# Designing a minibinder against an HNH nuclease domain-containing protein

The target was an HNH nuclease domain-containing protein.

Target sequence: MTVITLKDTDPIEAHLGSLKTWKRDAKKFKQTATYDLASDSINIINKLRKENEALRKGAPAVGNFTRTPADLAFSNYIRARAGYRCQRCGTQYPPKSNGLQCSHNFSRRYYNIRFHPDNALALCHNCHNYWFSKDITKAARFLEETVGKNKLAELERLKKQPDATKRPPQSELDAIAEHYQQLIKTIQAA

Starting binder: DDDDQGNMTKKQLLEAVEDEIEDVGMDILELMESEDDDESKEAFIKDLLKILKYLYKIRKYLQ

The predicted pose of the binder on its target:
Amino acid sequence: MTVITLKDTDPIEAHLGSLKTWKRDAKKFKQTATYDLASDSINIINKLRKENEALRKGAPAVGNFTRTPADLAFSNYIRARAGYRCQRCGTQYPPKSNGLQCSHNFSRRYYNIRFHPDNALALCHNCHNYWFSKDITKAARFLEETVGKNKLAELERLKKQPDATKRPPQSELDAIAEHYQQLIKTIQAA
Amino acid sequence: DDDDQGNMTKKQLLEAVEDEIEDVGMDILELMESEDDDESKEAFIKDLLKILKYLYKIRKYLQ
Repeated sequence: MTVITLKDTDPIEAHLGSLKTWKRDAKKFKQTATYDLASDSINIINKLRKENEALRKGAPAVGNFTRTPADLAFSNYIRARAGYRCQRCGTQYPPKSNGLQCSHNFSRRYYNIRFHPDNALALCHNCHNYWFSKDITKAARFLEETVGKNKLAELERLKKQPDATKRPPQSELDAIAEHYQQLIKTIQAA
Repeated sequence: DDDDQGNMTKKQLLEAVEDEIEDVGMDILELMESEDDDESKEAFIKDLLKILKYLYKIRKYLQ
């Protein structure tokens, strides 16, 4: 690995390369289950890449797959607001850790609530993806207790509006980024 | 806001699954583009790919 610098290669291509090596070794040592997992993973990544490419060609702004300064500022704000702790399990993370994620309560595809401060929580990877996907009833109860029924109902109302998925102008996205950058400074000064 | 499961259609279930696929897909791409290079990044991506594979199977069933 010392001769491969991941910064000089497409991260997706680097991951595919590792999977192809794993697949080759699994075949060499007759590890059928490992071979199948590696093969399936390669196929899923290639399928995701094709779908992402098709979305980019078919729409002038496929913002759901591209992180903007507003997305970064909002994510940083949500994590800072939580004191860099998972709001479900309490685990503390460094400010720049990939382990603590900005977890949207309703899909990021709804631009009219994508940057709404009640539409995201700071959750660790396990609470964000594993725990919620395995126990929907417990996840729904957690959201009601943490966010509140009235706030969730208002978000659902906004999400159902006819233009909810319309991407705002770049100037509005820039203003959103500046707004959350300023809020982070306020949290850090306290 | 109605929990009447007798009215949840195949179309409604498909829409919910497609919403989740987009969000998981965005999570994967954001991790891949992250400048932070902690060792858990690769494990998180692998977990999300397994979830995405499951979601694609559900989508195929509903189509």

All structures and effects described here came from computation, and none was measured experimentally.

## 1. p.Met26Phe + p.Glu30Asp + p.Leu49Asp

Binder residues Met26 and Glu30 lay in helix 1 and Leu49 in helix 2, with no assignable contacts because the starting design lacked a reliable binding pose. Predicted affinity was lower. The variant's placement was also uncertain, leaving no structural explanation.

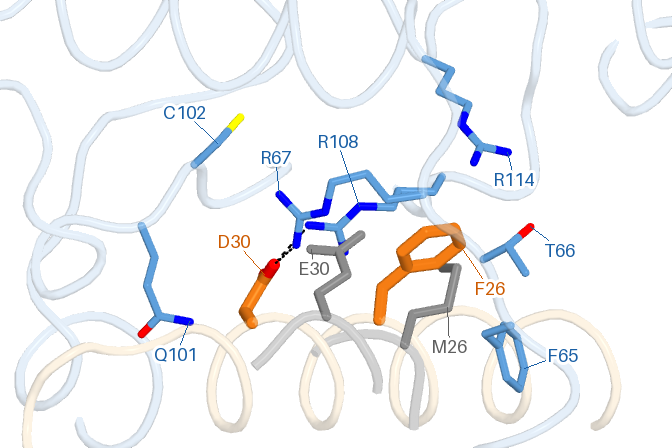
Replacements p.Met26Phe and p.Glu30Asp with target Phe65, Arg67 and Arg108 (old side chains gray, new ones orange, target residues blue). Here and below, any dashes link polar atoms that lie close in one sampled model; a bond that most other predictions lack is treated as absent in the text.

## 2. p.Glu42Arg + p.Ile51Ala

This variant reversed a charge and trimmed a hydrophobic side chain in the binder's helix 2, at sites with no known partners. It underperformed the starting design in silico. Again, no dependable pose emerged.

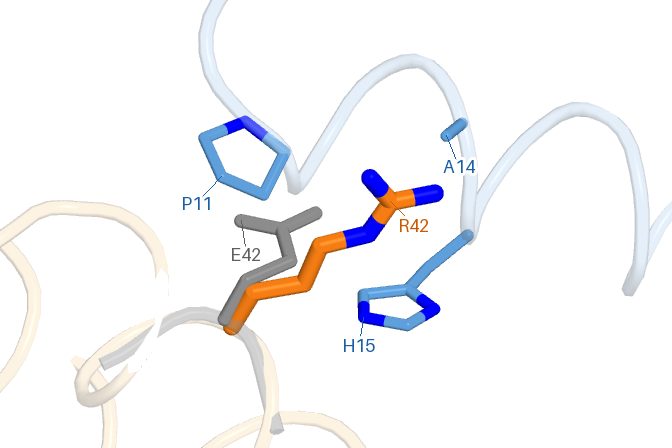
Replacement p.Glu42Arg with target Pro11, Ala14 and His15, the old binder overlaid on the new pose.

## 3. p.Glu30Gln + p.Arg59Lys

Binder Glu30 lost its charge, while Arg59 in helix 2 became another basic residue; neither had established contacts. The result was a predicted loss. With the binding mode unresolved, the cause stayed unclear.

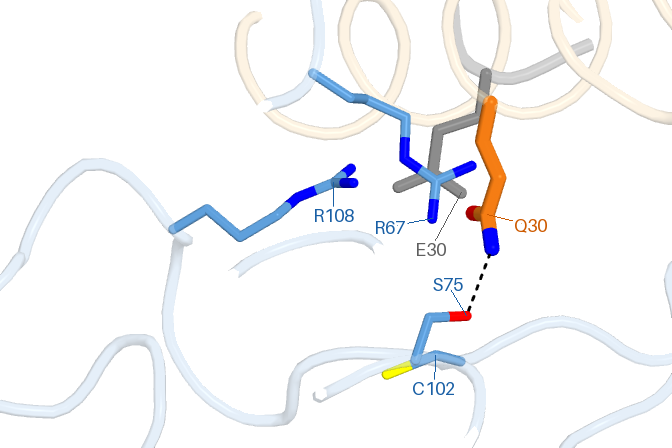
Replacement p.Glu30Gln with target Arg67, Ser75 and Arg108, the old binder overlaid on the new pose.

## 4. p.Asp36Met + p.Phe44Met + p.Arg59Gln

These replacements affected the loop between the binder's helices (Asp36) and helix 2 (Phe44, Arg59), all still without defined partners. The combination was computed to be unfavorable. It too could not be placed reliably, so the starting design remained the current lead.

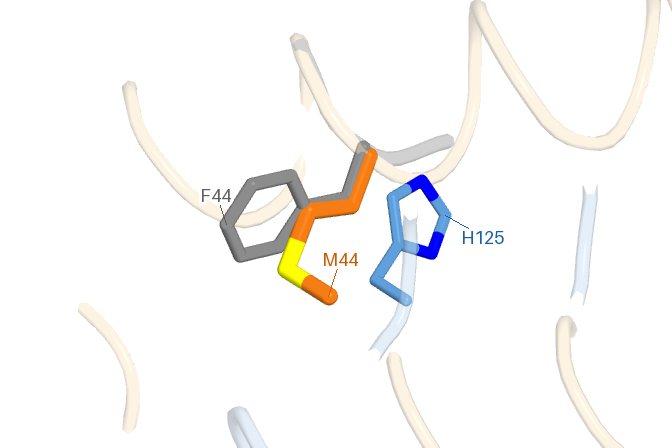
Replacement p.Phe44Met with target His125, the old binder overlaid on the new pose.

## 5. p.Glu22Tyr + p.Tyr54Lys

The binder gained an aromatic ring in helix 1 and gave one up in helix 2, where neither old residue had trustworthy contacts. Predicted affinity was far higher, and this variant became the current lead.

A clear pose appeared, with binder Tyr22 packing against target Phe65, Arg108 and Arg109 and hydrogen-bonding to Arg114. Tyrosine plausibly suited this site because its ring can lie against aromatic and arginine side chains while its hydroxyl takes a polar partner. Binder Lys54 made no consistent contact, although its contribution was not tested separately.

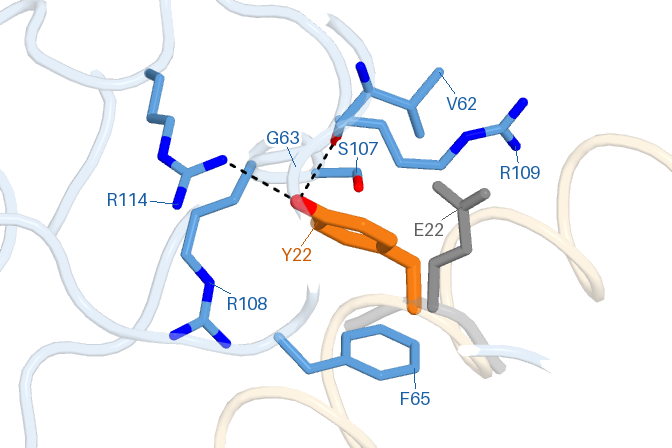
Replacement p.Glu22Tyr with target Phe65, Arg108, Arg109 and Arg114.

## 6. p.Leu49Met + p.Tyr56His

In helix 2, binder Leu49 had rested against target Ile44 and Ile45. Binder Tyr56 had contacted target Lys47 and Glu51, hydrogen-bonding to the latter. Predicted affinity was essentially unchanged, and the current lead was kept.

Binder Met49 reached target Leu37 and Ser41 instead, His56 only grazed target Ile44, and binder Leu52 lost target Leu48. This edge of the interface seemed tolerant of rearrangement, unless opposing effects cancelled.

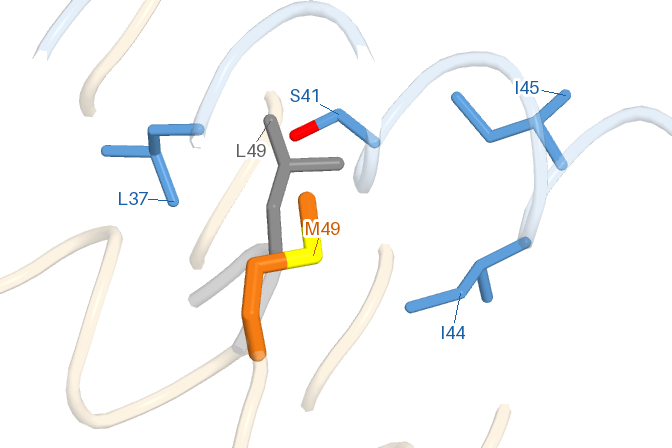
Replacement p.Leu49Met with target Leu37, Ser41, Ile44 and Ile45.

## 7. p.Glu18Pro + p.Phe44Leu + p.Leu52Val

Binder Glu18, in helix 1, had brushed target Arg109. In helix 2, Phe44 had packed against target Asn98, Gly99 and His125, and Leu52 against target Ile44 and Leu48. A large predicted loss followed.

The pose became unreliable. Proline may have disrupted helix 1, and the smaller hydrophobic residues may have filled their sites poorly.

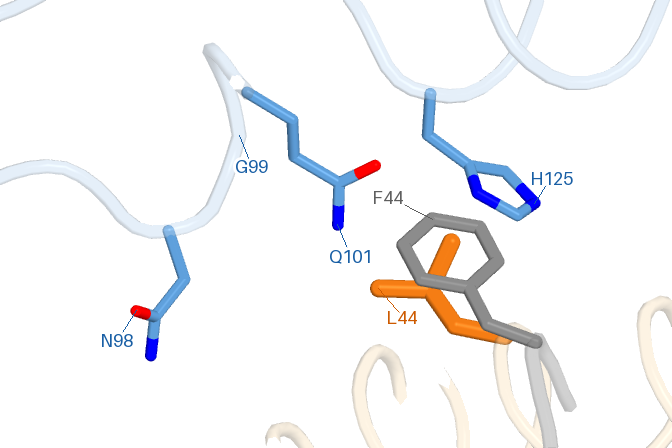
Replacement p.Phe44Leu with target Asn98, Gly99 and His125.

## 8. p.Glu20Ile + p.Ile28Val + p.Leu31Ala

Along the binder's helix 1, Glu20 had touched target Phe132 and Leu31 target Asn98, while Ile28 had no regular partner. The variant badly underperformed the current lead in silico.

Binder Ile20 still met target Phe132 and Val28 reached target Leu48, but Ala31 lost contact. Despite new contacts elsewhere, binder Phe44 and Leu48 also lost target Gly99 and His125, respectively. Trimming side chains perhaps loosened the packing around this patch.

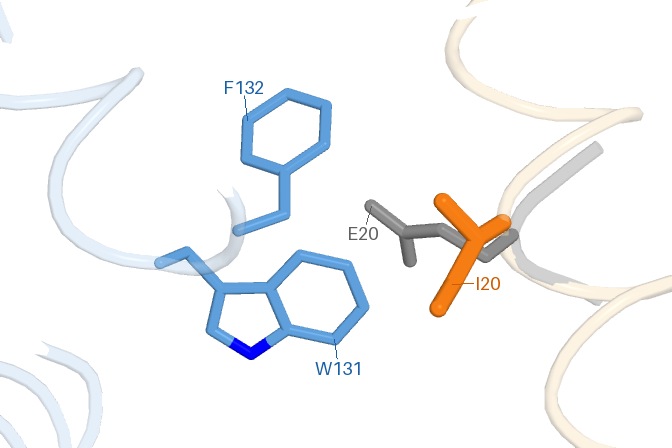
Replacement p.Glu20Ile with target Trp131 and Phe132.

## 9. p.Glu18Gln + p.Asp19Lys + p.Glu30Lys

Three acids in the binder's helix 1 were replaced. Glu18 had only skimmed target Arg109, whereas Asp19 had formed a salt bridge with it, touched Ser107 and hydrogen-bonded to Tyr110. Binder Glu30 had paired with target Arg67. The set was computed to be strongly unfavorable.

No credible pose remained. The likeliest reason was electrostatic, since lysines now occupied positions that had faced target arginines.

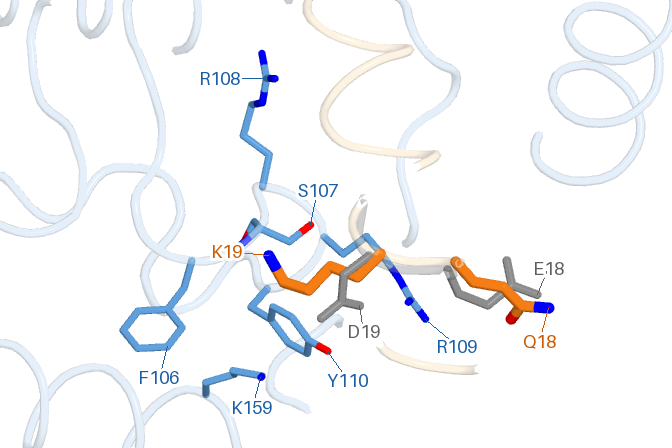
Replacements p.Asp19Lys and p.Glu18Gln with target Arg109, Tyr110 and Lys159, the variant overlaid on the earlier pose.

## 10. p.Asp36Met + p.Leu48Asp

Asp36 in the binder's loop had lain against target Lys96, and Leu48 in its helix 2 against target His125. Predicted affinity was much lower.

Binder Met36 moved to target Asn98, which lost its contacts with binder Leu31, Ser34 and Phe44. Binder Asp48 made only marginal contact with target His125 and Asn129, and a new hydrogen bond from binder Asp27 to target His128 did not compensate. Both a crowded loop and a charge in a hydrophobic packing position were plausible causes.

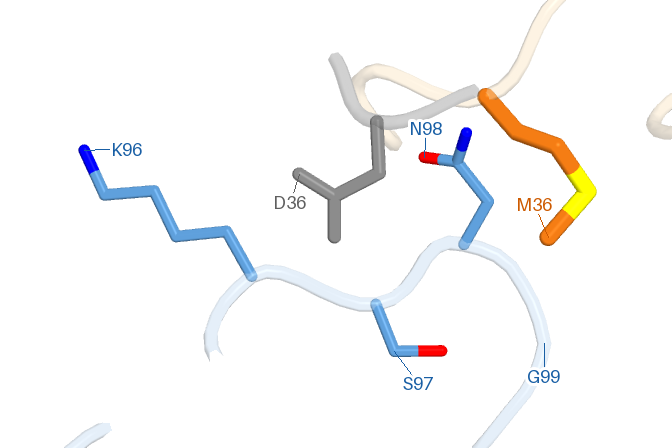
Replacement p.Asp36Met with target Lys96, Ser97, Asn98 and Gly99.

## 11. p.Asp47Leu + p.Tyr56Arg

In helix 2, binder Asp47 had hydrogen-bonded to target His125, and Tyr56 had engaged target Lys47 and Glu51. This pair produced a large predicted loss.

Neither new residue held a steady contact, and the pose shifted, separating binder Ser34 and Phe44 from target Asn98. Leucine's inability to form a side-chain hydrogen bond may have mattered, particularly as variant 6 had tolerated losing the bond at binder position 56.

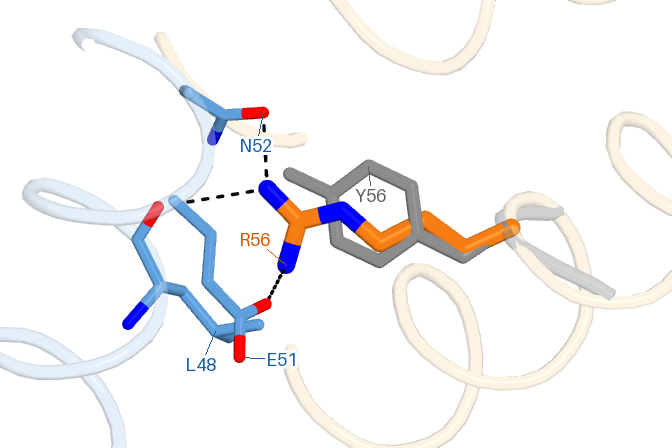
Replacement p.Tyr56Arg with target Leu48, Glu51 and Asn52, the old binder overlaid on the new pose.

## 12. p.Glu18Phe + p.Asp47Asn

Binder Glu18 had lightly touched target Arg109, and binder Asp47 had bonded to target His125. In silico, the variant underperformed by a wide margin.

The pose shifted, yet binder Phe18 packed against target Arg109 and Asn47 kept the hydrogen bond, so contacts alone did not explain the result. Negative charge may have mattered, because every variant removing either acid fared poorly, though always alongside other replacements.

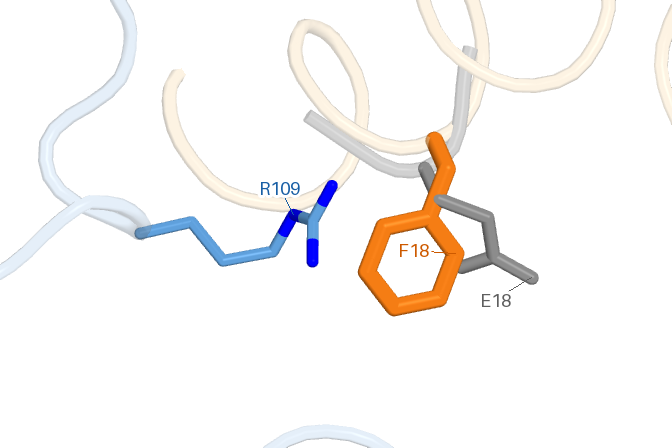
Replacement p.Glu18Phe with target Arg109.

## 13. p.Asp19Lys + p.Asp27Phe + p.Tyr56Ile

Binder Asp19 and Asp27, in helix 1, had formed salt bridges with target Arg109 and Arg108, respectively, while Tyr56 had bonded to target Glu51. The trio was computed to be highly unfavorable.

As in variant 9, which shared p.Asp19Lys, the pose was no longer reliable. This again suggested that the target's basic loop needed acidic partners.

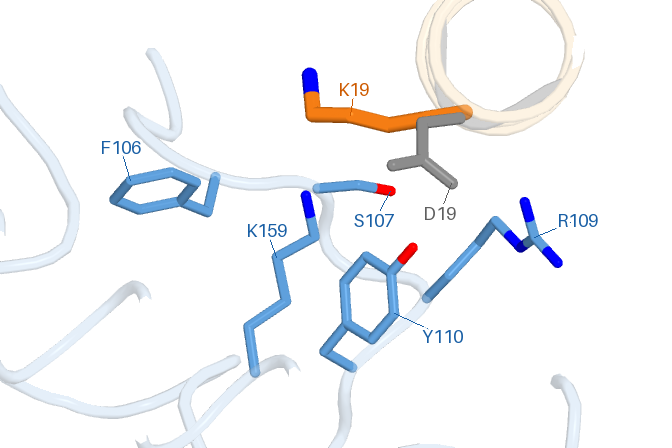
Replacement p.Asp19Lys with target Ser107, Arg109, Tyr110 and Lys159, the variant overlaid on the earlier pose.

## 14. p.Asp2Pro + p.Gly25Ile

Asp2 in the binder's N-terminal tail had no consistent partner, and Gly25 in helix 1 scarcely reached target Leu48 and Phe65. The outcome was a predicted gain, making this the current lead.

Binder Ile25 packed against both target residues, while Pro2 stayed unengaged and binder Lys53 lost target Ile44. Isoleucine probably filled a hydrophobic gap, and replacing glycine may have steadied the helix, though neither replacement was tried alone.

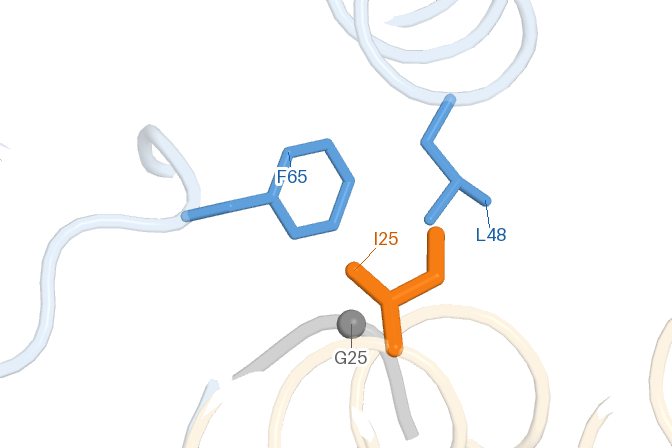
Replacement p.Gly25Ile with target Leu48 and Phe65.

## 15. p.Asp1Ser + p.Asp3Phe + p.Glu20Lys

In the current lead, tail residues Asp1 and Asp3 and helix 1 residue Glu20 all lacked steady target contacts. The variant outperformed it in silico and was kept.

Binder Phe3 nestled against target Phe132, Ile136, Ala139, Ala140 and Leu143, and Ser1 made a backbone hydrogen bond to target Glu156. Binder Pro2 now met target Asn105, Phe106 and Leu143. Binder Lys20 remained unengaged, and Asp38 lost its bond to target Asn98. The joint gain likely reflected a less acidic tail settling onto a hydrophobic patch.

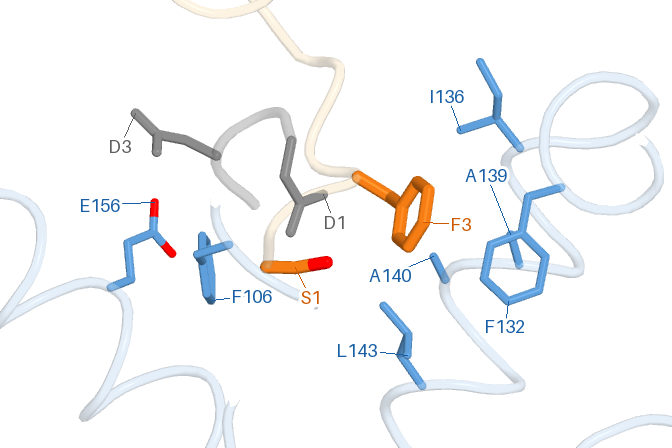
Replacements p.Asp3Phe and p.Asp1Ser with target Phe132, Ile136, Leu143 and Glu156, the old binder overlaid on the new pose.

## What the target wants from a binder

Variant 15 was the best overall, carrying the replacements from variants 5, 14 and 15, with far higher predicted affinity than the start.

Final binder: SPFDQGNMTKKQLLEAVEDKIYDVIMDILELMESEDDDESKEAFIKDLLKILKKLYKIRKYLQ

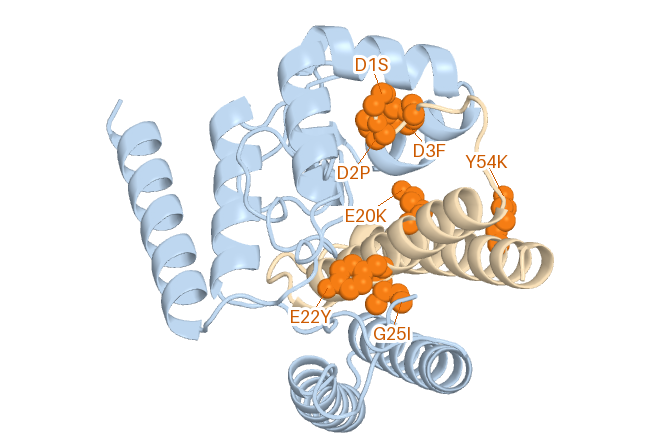
The final complex, with the target pale blue, the binder pale orange and side chains differing from the start as orange spheres.

The predictions favored an acidic helix 1, with binder Asp19 facing target Arg109 and Lys159, Asp23 and Asp27 facing Arg108, and Glu30 and Glu33 facing Arg67. Between these charges, they favored aromatic or hydrophobic binder residues (Tyr22, Ile25, Met26 and Leu29) around target Phe65. Binder Pro2 and Phe3 supplied nonpolar cover near target Leu143, while bulky Phe44 and Leu48 and acidic Asp47 met target His125.

Since replacements always came in groups, individual roles remained inferences. With that caveat, the predictions argued against lysines opposite the target's arginines, proline within helix 1, removing the acids at binder positions 18 and 47, and shrinking or charging the hydrophobic residues near target Asn98 and His125.